# Swapping side chains in a minibinder for a RelE/ParE toxin

The target is a type II toxin-antitoxin system RelE/ParE family toxin from an unclassified Azospirillum.

Target sequence: MKVRWADKALTEAYRIFAYILPDNPTAARAVYDAAFVTANTLVRFPYRYRDRGGGYRRVPVAHYDYCILYGVRQAVDGPYVSIESVRHAARRPQPR

Starting binder: NEEEKKKKELLKKAKEQAKKFKEKGKKPTKEDLEEAKDLLIKLAEIDPKNASKELKEIRKEVLNQ

In silico complex, binder last:
């Protein structure tokens, strides 16, 4: 199974890096790298995280306050993980 | 001196790359983004204390709509 990054998600990862870099260069590099490592782990258990609607799922970027939004898409050669967005993790879900 | 000139060259290049990402009708490739990231890392490593100010200027360009 392959991982494909949407252009938007790549740009968001870079913007997060640039956001952190002036204040904490070590963290900026670590978060950026961790996002790619986390995305690559999805090929083993792509359905581990619940479907939040429309086929989108969320995985936390380990040790950081960021998450990846992804889905499992179908291509001619089989399913793949599509990385759709990288975002600052919202606070814990609040009761409504 | 030689190091000061090198810092100024890297800063100028980083600002130019940030402006290119805002160009109409052009999307940066993954390679473009990796090159930009590596350049910013070099700036942060050369002069960590003074680079923070200039890196904040570049951050404004990158995050600006």
């Amino acid at each position: 199974m392959k991982v494909r990054w949407a252009d938007k998600a790549l740009t968001e990862a870079y913007r997060i890096f640039a956001y952190i870099l002036p204040d904490n260069p070590t963290a900026a590099r670590a978060v950026y790298d961790a996002a790619f490592v986390t995305a690559n782990t999805l090929v083993r258990f792509p359905y581990r995280y619940r479907d939040r609607g429309g086929g989108y799922r969320r995985v936390p970027v380990a040790h950081y306050d960021y998450c990846i939004l992804y889905g499992v898409r179908q291509a001619v050669d089989g399913p793949y993980v599509s990385i759709e967005s990288v975002r600052h993790a919202a606070r814990r879900p609040q009761p409504r | 001196n030689e190091e000061e000139k090198k810092k100024k060259e890297l800063l100028k290049k980083a600002k130019e790359q940030a402006k290119k990402f805002k160009e109409k009708g052009k999307k940066p490739t993954k390679e473009d983004l990796e090159e930009a990231k590596d350049l910013l890392i070099k700036l942060a490593e050369i002069d960590p204390k003074n680079a923070s100010k200039e890196l904040k200027e570049i951050r404004k360009e990158v995050l600006n709509q």

Every structure here is computed, and every effect reflects a prediction model's score for the interface rather than a measurement.

## The binder's second and third helices

What does K37G/L63V do to the starting binder? The design scores below it. Binder K37, in helix 2, lies against target Y14, F17 and Y32, while L63, in helix 3, touches target R15 and Y19. The model cannot place the variant reliably. Both swaps remove nonpolar surface, a plausible cost that cannot be assigned to either alone.

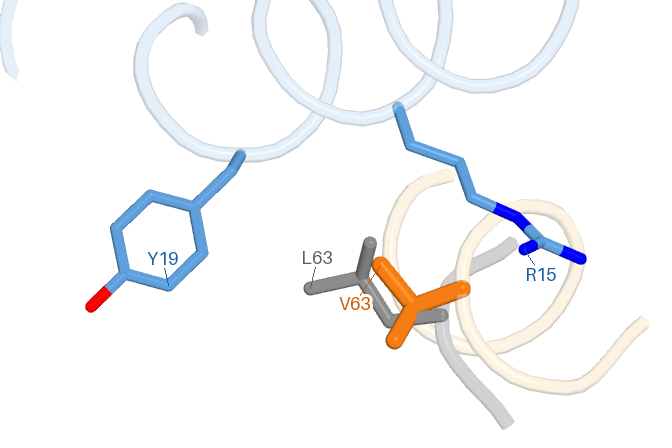
L63V beside target R15 and Y19, with the old side chain in gray, the new one in orange and target residues in blue. Dashes in these pictures mark polar contacts in a single prediction; the description keeps to bonds found in a majority of the models.

How does L55A/L63I compare? It underperforms the starting binder in silico. Binder L55, in helix 3, covers target L21 and P22, which alanine may be too short to reach, and isoleucine reshapes the side chain facing target R15 and Y19. The variant's pose is uncertain, so these explanations remain guesses.

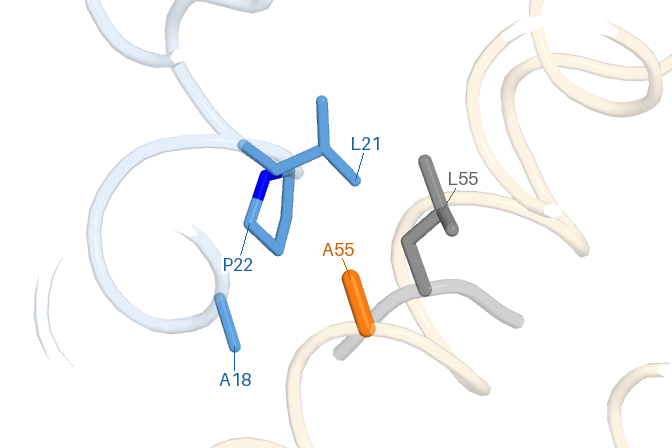
L55A near target A18, L21 and P22, with the variant overlaid on the earlier pose.

What happens with L40I alone? Predicted affinity decreases sharply. Binder L40, in helix 2, nestles among target Y14, F17 and L21, and the isoleucine design finds no dependable placement. The two residues are the same size, so shape is the likely issue: isoleucine branches next to the backbone, where room may be scarce.

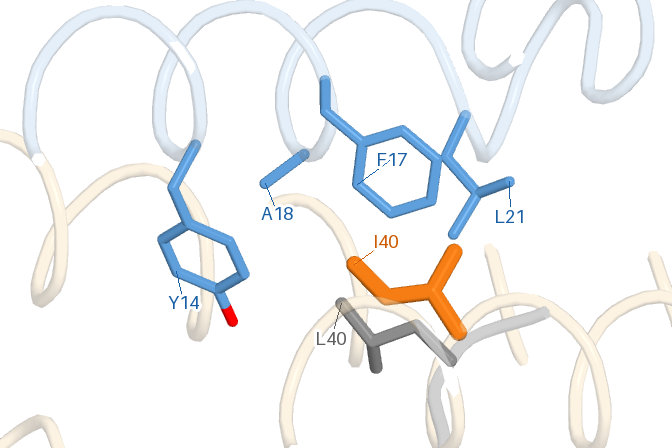
L40I among target Y14, F17, A18 and L21, with the variant overlaid on the earlier pose.

## Around target Y14 and F17

What follows from A36G in helix 2? The design scores far above the starting binder and becomes the parent sequence. Binder A36 rests against target Y14, whereas glycine only grazes it. Binder F21 gains a contact with target T11, while a few others lapse, including that between binder L40 and target Y14. Glycine usually destabilizes a helix, but here removing a methyl group may give the tyrosine ring room to settle.

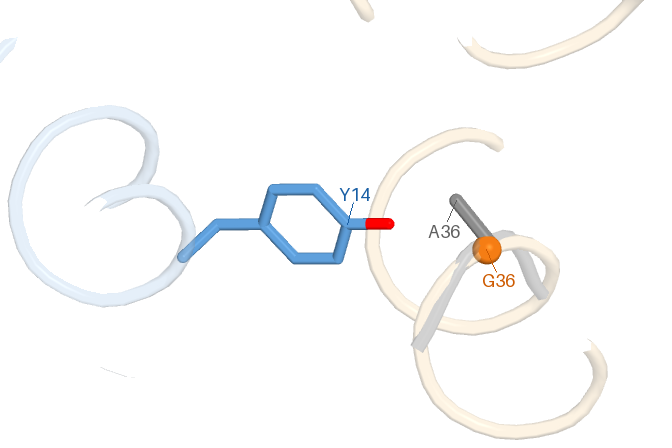
A36G next to target Y14.

And Q17F, in helix 1? This design is far inferior to the parent sequence by the score. Binder Q17 scarcely reaches target Y14; the phenylalanine lies against it, and binder K37 also regains contact with that tyrosine. These added contacts do not explain the drop, though they show that more contact need not mean a better prediction.

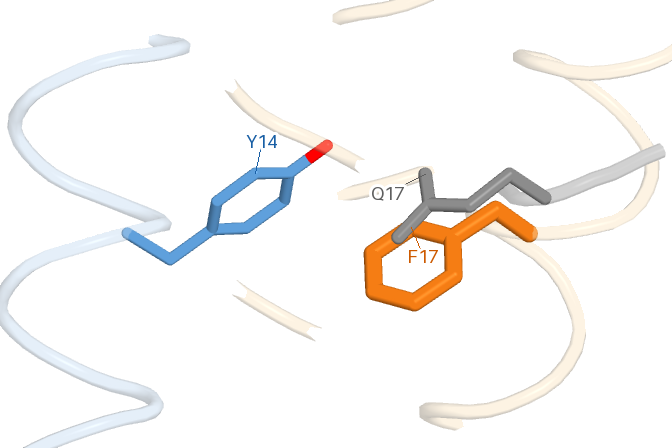
Binder swap Q17F next to target Y14.

What about L40A? The score is essentially unchanged, and the swap is not kept. Alanine touches target F17 and L21, as leucine does. Binder G36 gains a backbone hydrogen bond to target Y14, binder K30 reaches target F36, and binder I41 reaches target P25, while binder S52 loses its hydrogen bond to the backbone of target P22. Leucine's bulk appears dispensable.

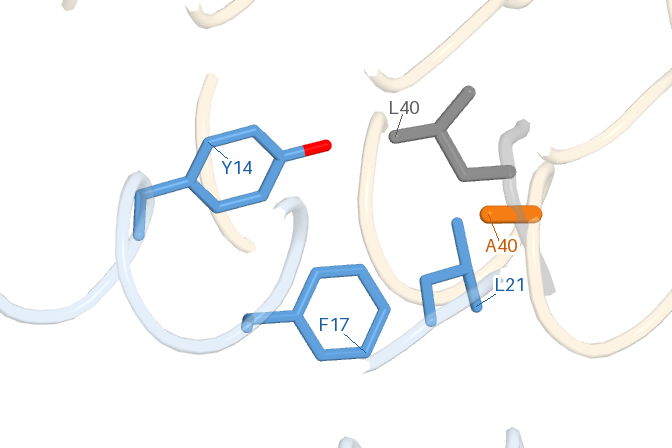
L40A beside target Y14, F17 and L21.

How does I41Q/L55A fare? By the model, it is much less likely to bind than the parent sequence. Binder I41, in helix 2, meets target F17 and R29, and binder L55 meets target L21 and P22. The variant has no trustworthy pose. Making one side chain polar and shortening the other probably weakens the hydrophobic contact, though their shares are unknown.

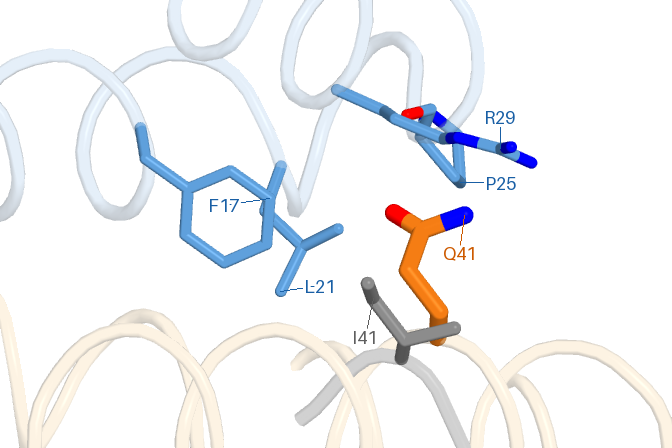
I41Q near target F17, L21, P25 and R29.

## Polar contacts and the hydrophobic patch

What comes of E34D/K37R, both in helix 2? The design scores level with the parent sequence, which stays in place. Binder D34 keeps the glutamate's hydrogen bond to target Y32. Binder R37 still lies along target F17 and Y32 and adds a salt bridge to target D33. Elsewhere, binder K30 reaches target F36, but binder R59 loses its salt bridge to target D23, so gains and losses may cancel.

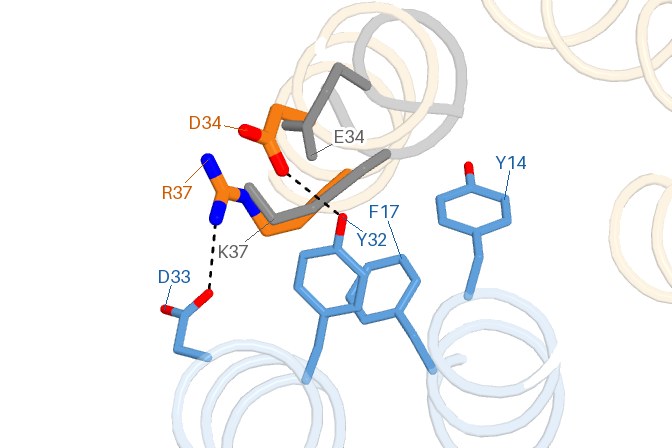
K37R and E34D with target Y14, F17, Y32 and D33.

Where does L40Y/I41N land? It scores far below the parent sequence. Both original side chains touch target F17, with binder L40 also reaching target L21 and binder I41 reaching target R29. No reliable complex emerges for the variant. A large ring could crowd this patch, and asparagine offers it little nonpolar surface; either could be responsible.

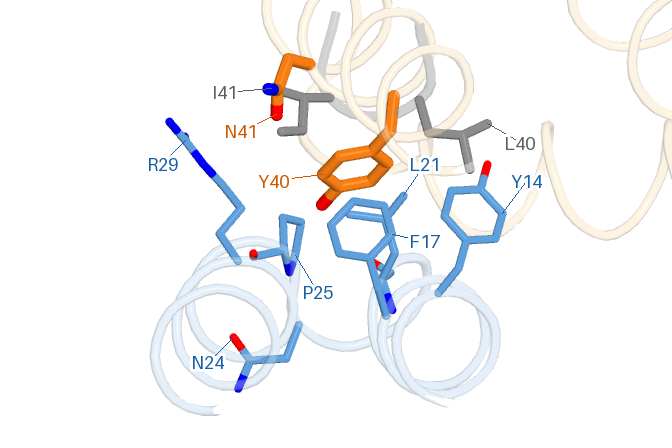
L40Y/I41N near target F17, L21, P25 and R29, with the variant overlaid on the earlier pose.

What is the effect of E45Q/R59F? Predicted affinity decreases steeply. Binder E45, in helix 2, forms a salt bridge with target R29. Binder R59, in helix 3, stretches over target A18, Y19 and P22, hydrogen-bonds to the Y19 backbone and pairs with target D23. The model cannot settle on a pose, perhaps because the swaps remove both charges and phenylalanine cannot donate that hydrogen bond.

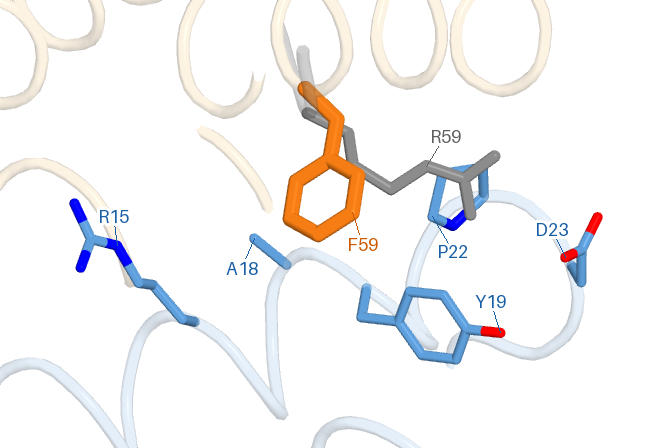
R59F near target A18, Y19, P22 and D23, with the variant overlaid on the earlier pose.

What if E34D and L40A are combined? The design outperforms the parent sequence in silico and replaces it, joining both swaps to A36G. Binder D34 retains the hydrogen bond to target Y32, and binder A40 still touches target F17 and L21. Binder K30 reaches target F36, G36 gains its backbone hydrogen bond to target Y14, and K37 forms a salt bridge with target D33; the bond from binder S52 to target P22 is lost. Since L40A alone is neutral, the shorter side chains may work together to seat helix 2.

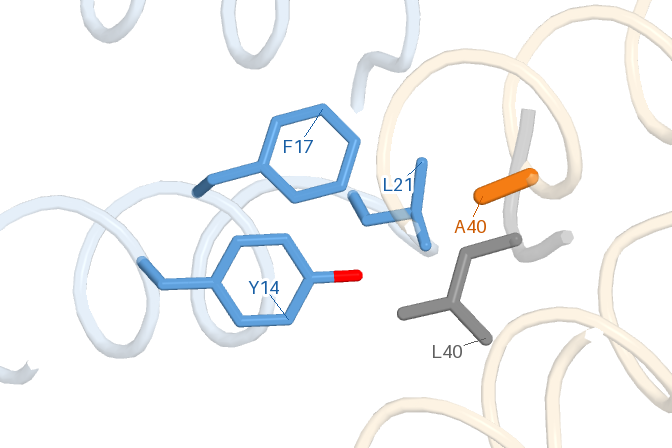
L40A with target Y14, F17 and L21.

## Near target F36 and along the helical face

How does the charge reversal K30E turn out? The design is inferior to the new parent sequence by the score. Binder K30, early in helix 2, leans against target F36, and glutamate does the same. The contacts therefore offer no explanation, although a longer-range effect of charge is possible.

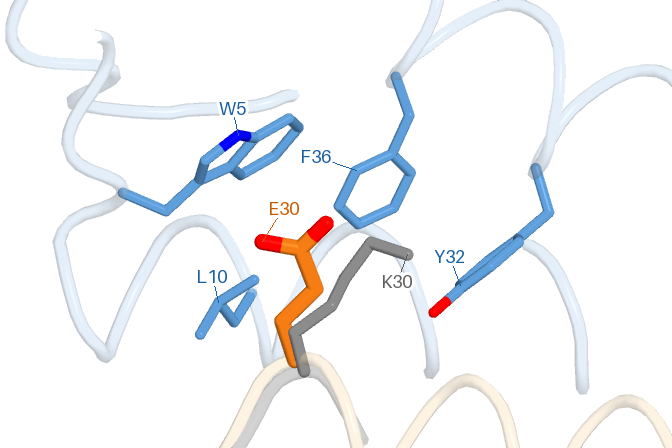
K30E near target W5, L10, Y32 and F36.

What does A40V/R59H bring? The model rates it much less likely to bind and gives it no firm placement. Valine puts a branch beside the backbone where binder A40 faces target F17 and L21, echoing L40I. Histidine is shorter than binder R59 and may fail to span target A18, Y19 and P22 or reach the Y19 backbone. The two effects cannot be separated here.

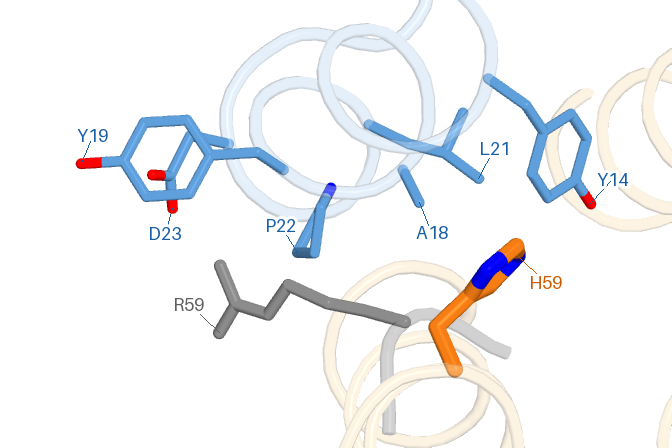
R59H near target A18, Y19, P22 and D23.

What about an uncharged side chain, with K30M? This design underperforms the parent sequence in silico. Methionine keeps the lysine's contact with target F36 and adds one with target W5, so lost contact is not the explanation. Both replacements at binder position 30 remove a positive charge, which suggests that the charge matters, though it has no evident partner.

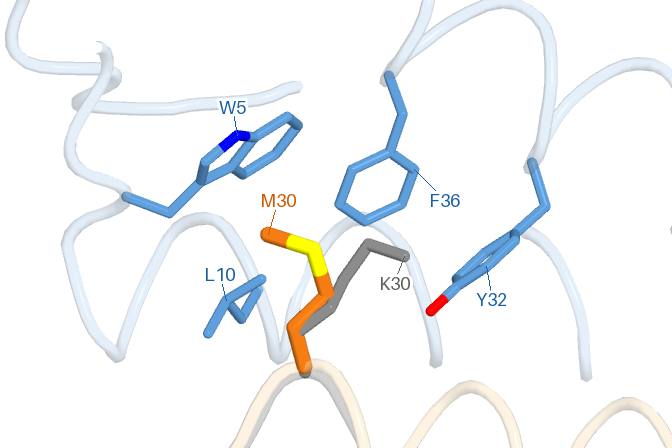
K30M near target W5, L10, Y32 and F36.

How does E3K/K37R compare? Predicted affinity increases, and both swaps pass into the parent sequence. Binder position 3, in helix 1, makes no lasting target contact with either residue. Binder R37 preserves the lysine's contacts with target Y14, F17 and Y32 and its salt bridge to target D33, while approaching the like-charged target R29. The contacts give no clear reason for the gain, and with K37R earlier part of a neutral pair, neither swap can take sole credit.

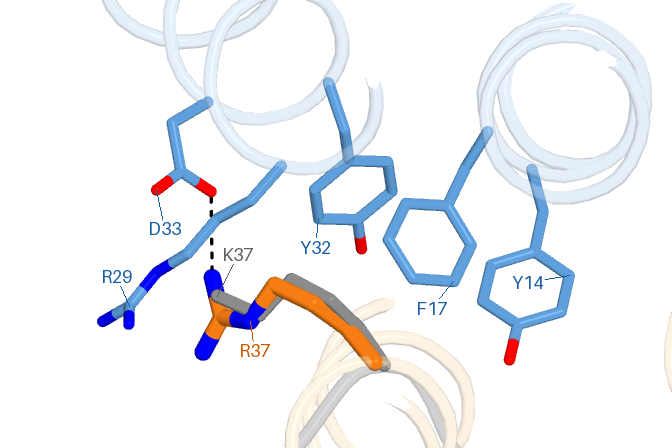
K37R among target Y14, F17, R29, Y32 and D33.

What results from D34S/A40W? The score falls far below that of the parent sequence, and the pose becomes uncertain. Serine may be too short to keep the hydrogen bond from binder D34 to target Y32. Tryptophan may overfill the space between binder position 40 and target F17 and L21, consistent with the earlier tyrosine design.

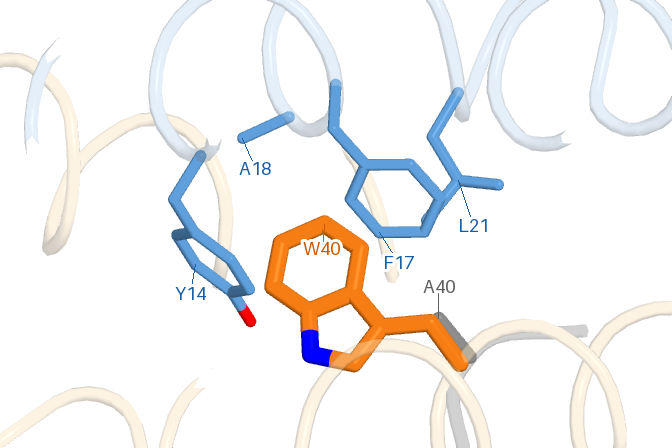
A40W beside target Y14, F17, A18 and L21.

## The binder's loop and the patch around target P22 and P25

What happens with P28K/R59Q? The design underperforms the parent sequence by a wide margin in silico. In the loop before helix 2, binder P28 only brushes target L10, whereas lysine contacts target D7. Binder Q59 touches target Y14 and A18, giving up the arginine's contacts with target Y19 and P22 and its hydrogen bond. Binder F21, K27 and L33 also lose contacts, while A44 and L63 gain new ones. The binder appears to shift, and either swap could be the cause.

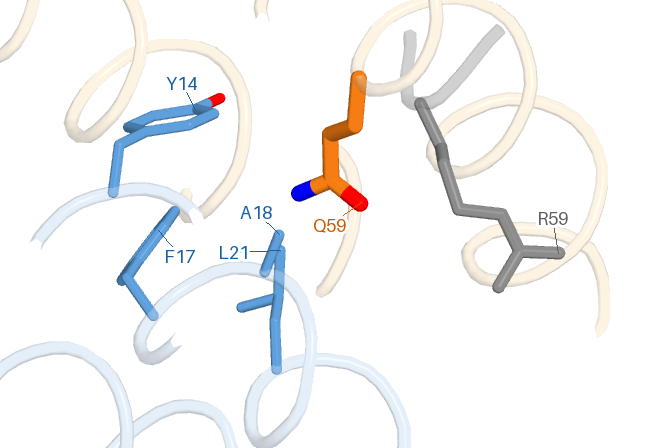
R59Q near target Y14, F17, A18 and L21, with the old binder overlaid on the new pose.

And P28Y/I41R? It is far inferior by the score, with no convincing placement. Tyrosine replaces the rigid loop proline near target L10. Binder I41 sits against target F17, P25 and R29, so arginine would bring charge to a largely nonpolar patch beside another arginine. That mismatch is plausible, but the loop swap may also contribute.

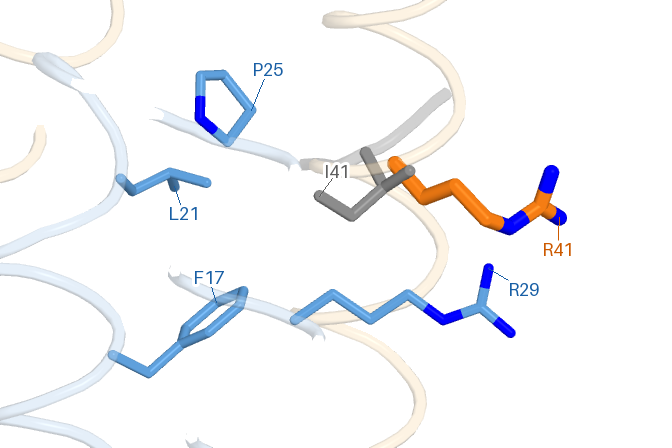
I41R near target F17, L21, P25 and R29.

## What this target asks of a binder

The best design overall carries E3K/E34D/A36G/K37R/L40A. It scores far above the starting binder, and its interface is predicted with confidence.

Final binder: NEKEKKKKELLKKAKEQAKKFKEKGKKPTKEDLDEGRDLAIKLAEIDPKNASKELKEIRKEVLNQ

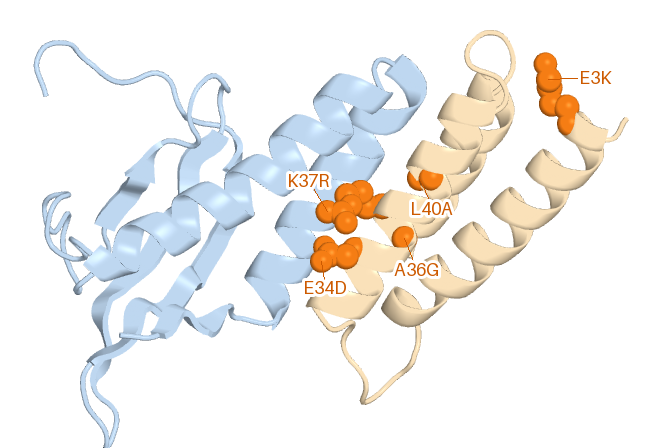
The whole final complex, with the target in pale blue, the binder in pale orange and side chains that differ from the start as orange spheres.

The predictions favor small residues where helix 2 meets target Y14, F17 and L21: glycine at binder position 36, the clearest single gain, and alanine at 40, alongside D34. Around them, they favor an acidic hydrogen-bond partner at 34 for target Y32, a long positive side chain at 37 for target F17, Y32 and D33, and lysine at 30 beside target F36.

They also favor keeping hydrophobic binder I41 against target F17 and P25, L55 against target L21 and P22, and L63 against target R15 and Y19, with binder R59 spanning target A18, Y19 and P22 and bonding to the Y19 backbone. That evidence is less direct, because these positions change only in paired swaps.

The predictions disfavor phenylalanine at binder position 17, glutamate or methionine at 30, and isoleucine at 40. From paired swaps, they also argue against valine or large rings at 40, polar or charged residues at 41, and replacing binder P28 or R59.